Biochemist: The target is a protein of the GYD domain superfamily, and the binder is a nanobody.

Target: MALYVMLTALTSEGRRTLKERPERIKEVNQEVEKMGVKILQQYAVLGPYDFVNILDAPNNEVISKVAVELGSRGTIQTTTLPALPIDDFIQAVKK

Starting nanobody: QVQLQESGGGLVQPGGSLRLSCAASGSISDINRMGWYRQTPGNQRELVATITAGGVTNYADSLKGRFTISRENAENTVYLQMNSLKPEDTAIYYCKYEEYRYGKPNKVYWGQGTQVTVSS

The predicted pose of the binder on its target:
Amino acid sequence: MALYVMLTALTSEGRRTLKERPERIKEVNQEVEKMGVKILQQYAVLGPYDFVNILDAPNNEVISKVAVELGSRGTIQTTTLPALPIDDFIQAVKK
Amino acid sequence: QVQLQESGGGLVQPGGSLRLSCAASGSISDINRMGWYRQTPGNQRELVATITAGGVTNYADSLKGRFTISRENAENTVYLQMNSLKPEDTAIYYCKYEEYRYGKPNKVYWGQGTQVTVSS
């Protein structure tokens, strides 16, 4: 399993949807979970992005499929970063 | 090694409420998800609700609004508040603990199950 940081920016259509029905966030979370990705932490944030998600997924192929699916809806743009817990990163560099 | 202890099941009338608890002990990971699945005879276990150590919840669509999952991280215990219980909620409810492992498959533990019976 691998960790990812997914940064999400709402489009204008996404902001309209969220203003009208904010509970849609939880529905989208369920759809992501059904695709094999677990949402470990989720925050609404301020700045150039609107959400930060910490994700647990099998591999790049699965997370890429989720990113394409979410982006194809026209409500968000995603930026996805592979991530390591800091202790795992330290050990990898020491090799 | 993680051990799970479930409690709170039993017999209840339709429209009633129950609160299930599941306490995890042993070597608890910082990155984990706990939750509840249920099973009726002849069927696969189905998702009820999950909550991550980070507080992210997930619910089965059919149970939204009636069941609430919560978590007390200091005691590594999750709770399932079940309201407005119906006869179709009758099942064995299993606690699940899943932890993230770097570069390996996640490790999964299951509880022994607790019976919930809603009499018609």

What is the site like?

Structural biologist: It spans target strand residues including K38 to Q42 and D56, a helix bearing Q30, E33 and K34, the N-terminus, and the stretch around L84 and D88. Numbering is sequential along each chain, not an antibody scheme. All structures and binding effects here are computed, and none is experimentally tested.

Biochemist: Is T52I+V56Y, in the nanobody's CDR2, a gain-of-affinity pair?

Structural biologist: No, predicted affinity falls. Both swaps add bulk, but neither this design nor the start docks reliably, so contacts can't explain it.

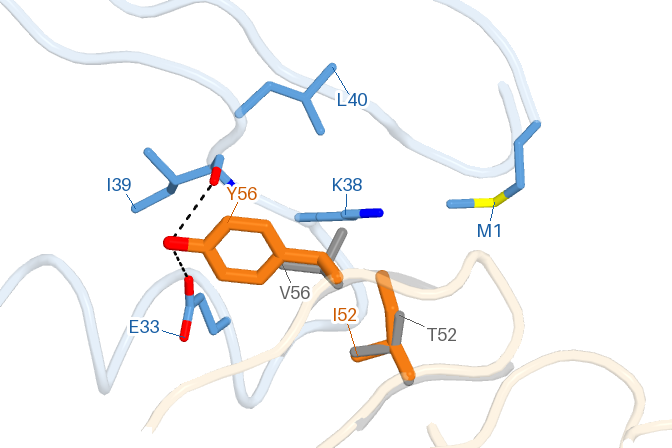
T52I+V56Y near target M1, E33 and K38 to L40, with the old binder overlaid on the new pose, old side chains gray, new ones orange and target residues blue. In every panel, a dashed line is a polar contact in that particular model; the discussion ignores those that don't recur across predictions.

Biochemist: Does G103L, in CDR3, bind less or more avidly than the start?

Structural biologist: Less avidly, by prediction. Leucine restricts a backbone that glycine leaves flexible, but without a dependable pose the cause is unclear.

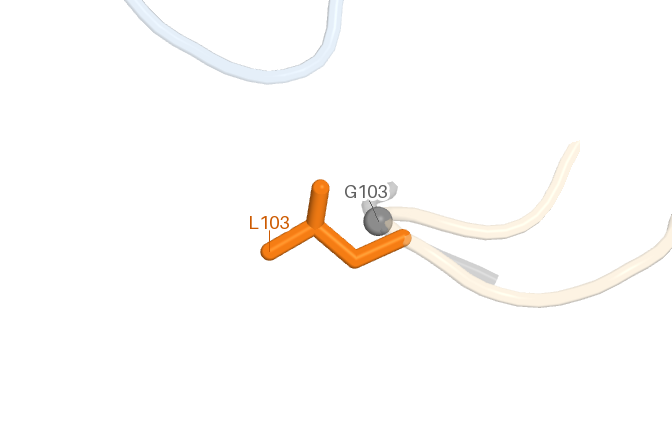
G103L, overlaid, with no target residue close enough to draw.

Biochemist: Would I regret ordering P105G, also in CDR3?

Structural biologist: Probably; modeled binding gets worse. Losing proline may loosen the loop, though the placement remains uncertain.

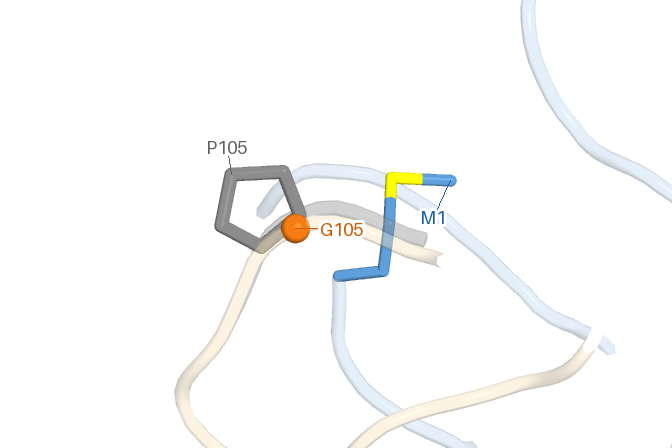
P105G with target M1.

Biochemist: Assume Y59E goes into CDR2. Is binding predicted to drop?

Structural biologist: No, it's predicted to stay about level. An acid replaces a ring, still without a settled pose, and the start remains the current lead.

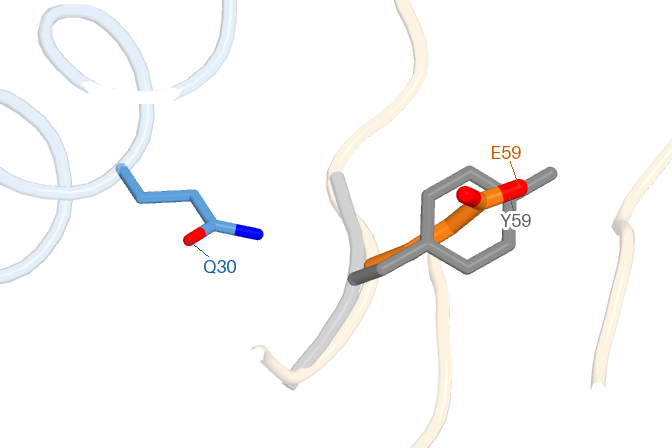
Y59E with target Q30.

Biochemist: How would K104S, in CDR3, change engagement?

Structural biologist: It's expected to weaken it. A long, positive side chain goes, but there are no trustworthy contacts to interpret.

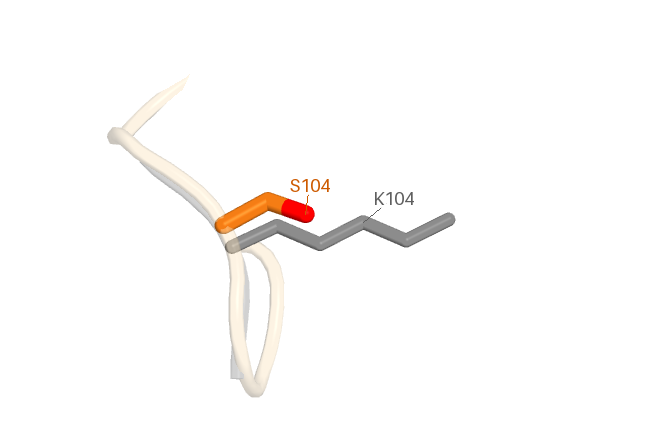
K104S, overlaid, with no target residue close enough to draw.

Biochemist: Does T52S, in CDR2, gain affinity?

Structural biologist: Yes, predicted affinity improves, and this becomes the current lead. A credible pose appears, with S52 resting against target L40 and hydrogen-bonding to its backbone. Serine keeps threonine's hydroxyl but sheds the methyl, perhaps letting it approach the strand more closely.

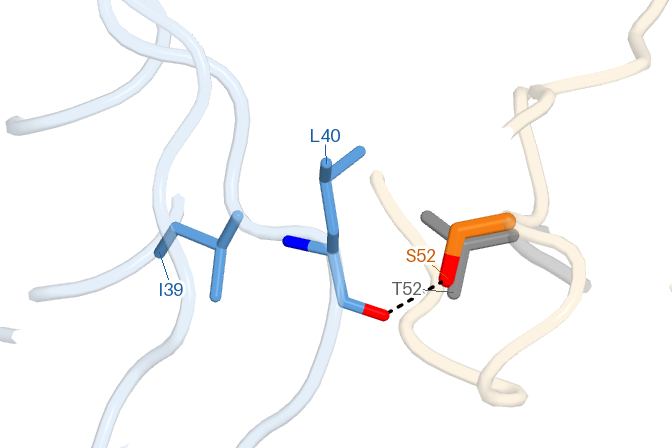
T52S with target I39 and L40.

Biochemist: Is Y102N, in CDR3, less or more avid than the current lead?

Structural biologist: Far less, in the model. Y102 lies against target L84 and D88, and with asparagine the pose becomes unreliable. A small amide probably can't replace the ring's broad surface.

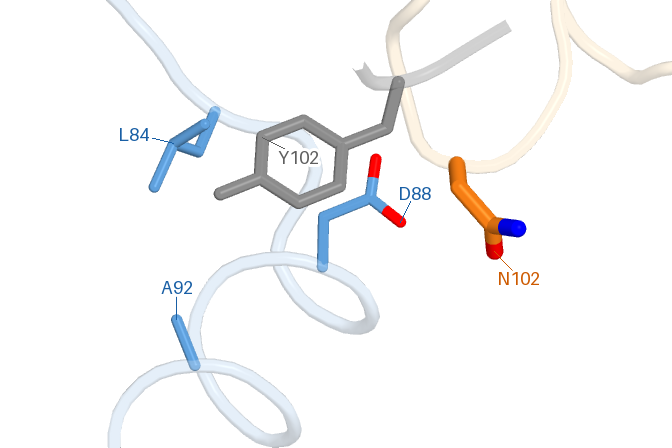
Y102N, laid onto the earlier pose, with target L84, D88 and A92.

Biochemist: Is N58R, in CDR2, an order I'd regret?

Structural biologist: Probably; predicted binding gets much worse. N58 sits against target E33, so a salt bridge might seem possible, yet the docking loses definition. Arginine may be too long to fit against that helix.

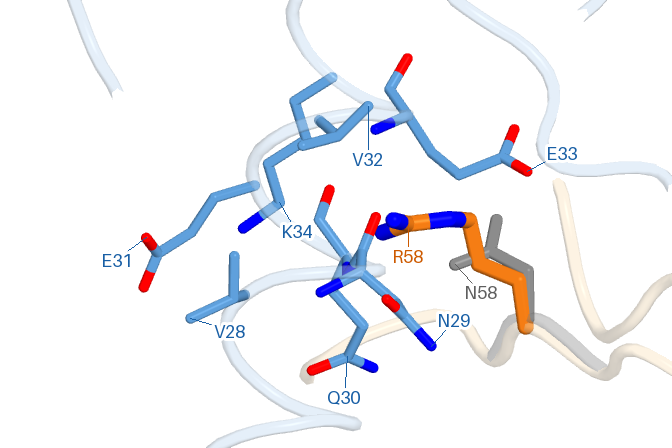
N58R, laid onto the earlier pose, with target V28 to K34.

Biochemist: Suppose R33Y is introduced in CDR1. Does binding drop?

Structural biologist: No, it's predicted to rise, so we carry it forward. The nanobody's R33 forms a salt bridge with target E33 and touches K38 and L40. Tyrosine gives up the bridge, keeps K38 and L40, and reaches target D56 with a hydrogen bond. Removing a positive charge beside K38 may also help.

Elsewhere in the nanobody, I31 meets target L40 as V56 leaves it, and N58 hydrogen-bonds to target E33. Its K96 also nears target K38, a potentially repulsive pairing.

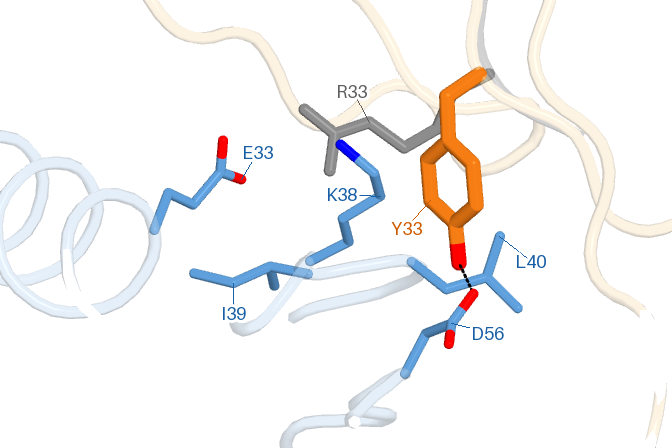
R33Y with target E33, K38, L40 and D56.

Biochemist: What does G54F+G103E, in CDR2 and CDR3, do to engagement?

Structural biologist: It strengthens modeled engagement and becomes the current lead. G54 only grazes target L40 and Q41, whereas phenylalanine lies against both. Position 103 keeps its backbone-to-backbone hydrogen bond with target M1. The ring's added surface is a plausible cause, but the swaps arrive together, so neither can take the credit.

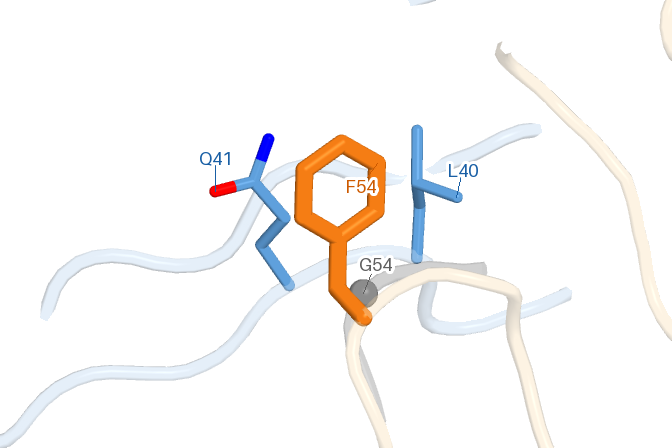
G54F with target L40 and Q41.

Biochemist: Is there an affinity gain from F54S+Y100F?

Structural biologist: No, predicted affinity falls sharply, and no convincing pose survives. Serine removes the ring from target L40 and Q41. In CDR3, Y100, which covers target M1, A2 and L3, loses its hydroxyl. Either could be responsible.

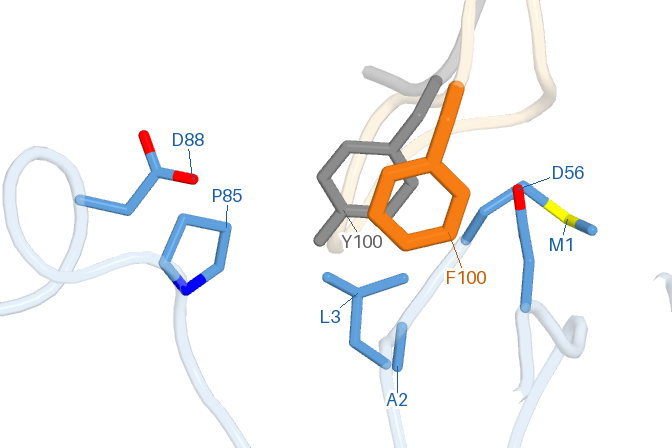
Y100F, laid onto the earlier pose, with target M1 to L3, D56, P85 and D88.

Biochemist: Does F54L alone bind less or more avidly?

Structural biologist: Much less avidly, the prediction says. Leucine touches target L40 and Q41 just as phenylalanine does, so the contacts alone don't explain it. I infer that a broad, flat ring fits better than a branched hydrophobe.

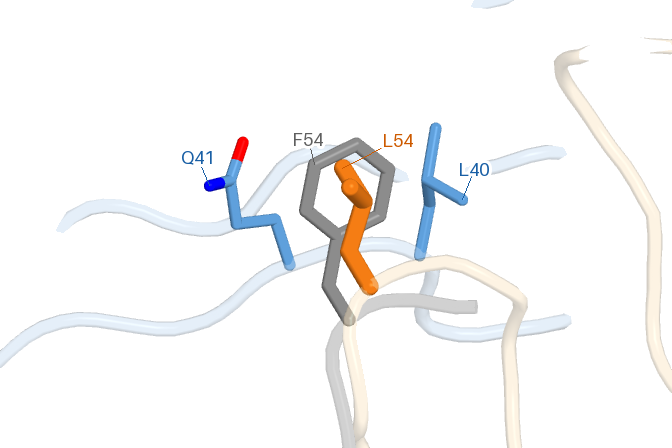
F54L with target L40 and Q41.

Biochemist: Would I regret I31Q+Y33Q, in CDR1?

Structural biologist: Probably; computed binding is far worse. Q31 still touches target L40, but Q33 keeps only K38, losing L40 and the hydrogen bond to D56. The nanobody's F54 also slips off L40. Stripping nonpolar cover from that leucine may be costly, though the swaps can't be separated.

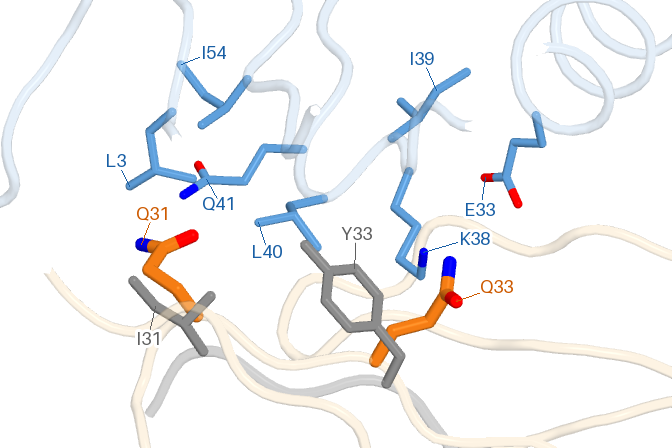
I31Q+Y33Q with target L3, E33, K38 to Q41 and I54.

Biochemist: Assume F54N+E103L. Is a drop predicted?

Structural biologist: Yes, a large one. N54 retains target Q41 but loses L40, while L103 preserves the backbone bond to target M1. That fits a preference for a ring at 54, although exchanging an acid for leucine at 103 may contribute.

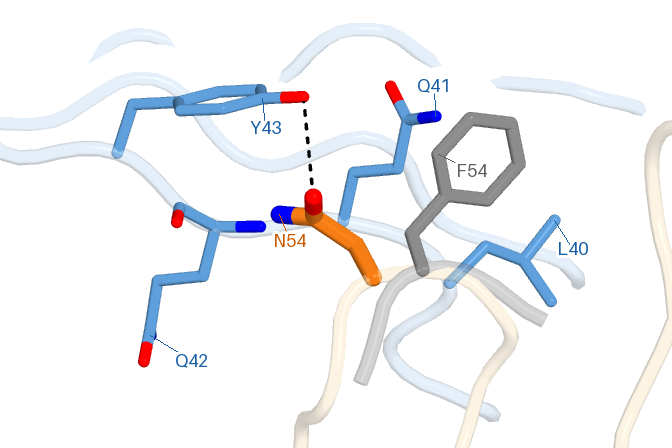
F54N with target L40 to Y43.

Biochemist: How does N32Q, in CDR1, affect engagement?

Structural biologist: Predicted engagement is about unchanged, and the current lead stays. Either amide merely brushes target L40, so the extra length seems to matter little.

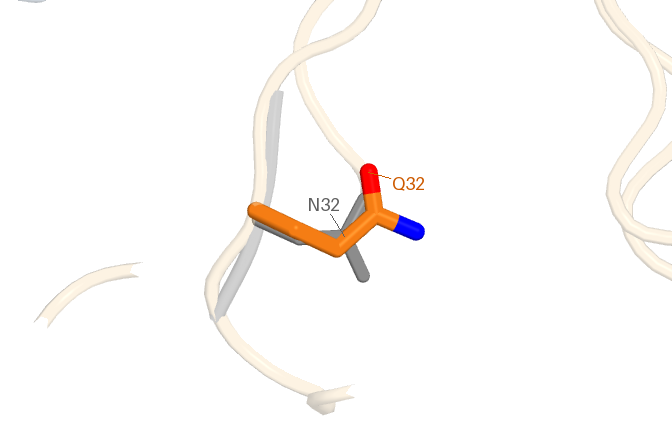
N32Q, with no target residue close enough to draw.

Biochemist: Is Y59T, in CDR2, a gain-of-affinity swap?

Structural biologist: No, it reduces predicted affinity. Both residues hydrogen-bond to target Q30 through their own backbone, so the contacts offer no explanation. Glutamate makes little difference here in the starting design, but that comparison lacks a reliable pose.

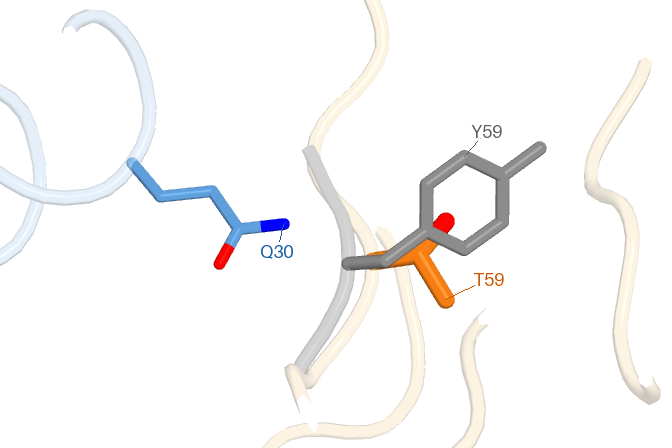
Y59T with target Q30.

Biochemist: Which design is best overall?

Structural biologist: R33Y+T52S+G54F+G103E, which has a confidently modeled interface and is predicted to bind far better than the start.

Its sequence: QVQLQESGGGLVQPGGSLRLSCAASGSISDINYMGWYRQTPGNQRELVATISAFGVTNYADSLKGRFTISRENAENTVYLQMNSLKPEDTAIYYCKYEEYRYEKPNKVYWGQGTQVTVSS

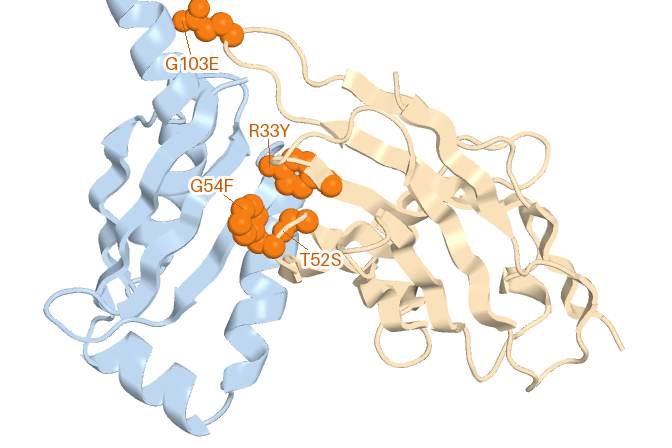
The final complex, target pale blue and nanobody pale orange, with side chains that differ from the start as orange spheres.

Biochemist: So what does this target want from a binder?

Structural biologist: The predictions favor enclosing target L40 with the nanobody's nonpolar I31, a small hydroxyl at 52 to bond to the strand backbone, phenylalanine at 54, and tyrosine at 33, which also reaches target D56. In CDR3, they favor Y102 against target L84 and D88, with Y100 covering the N-terminus and the backbone of 103 and 104 bonding to target M1.

Around that core, the compact N58 hydrogen-bonds to target E33, and the nanobody's D61 and E98 form salt bridges with target K34 and K38, although no swap probes those acids.

The models argue against shrinking the rings at 54 or 102, putting arginine at 58 or threonine at 59, and turning 31 and 33 into glutamines together.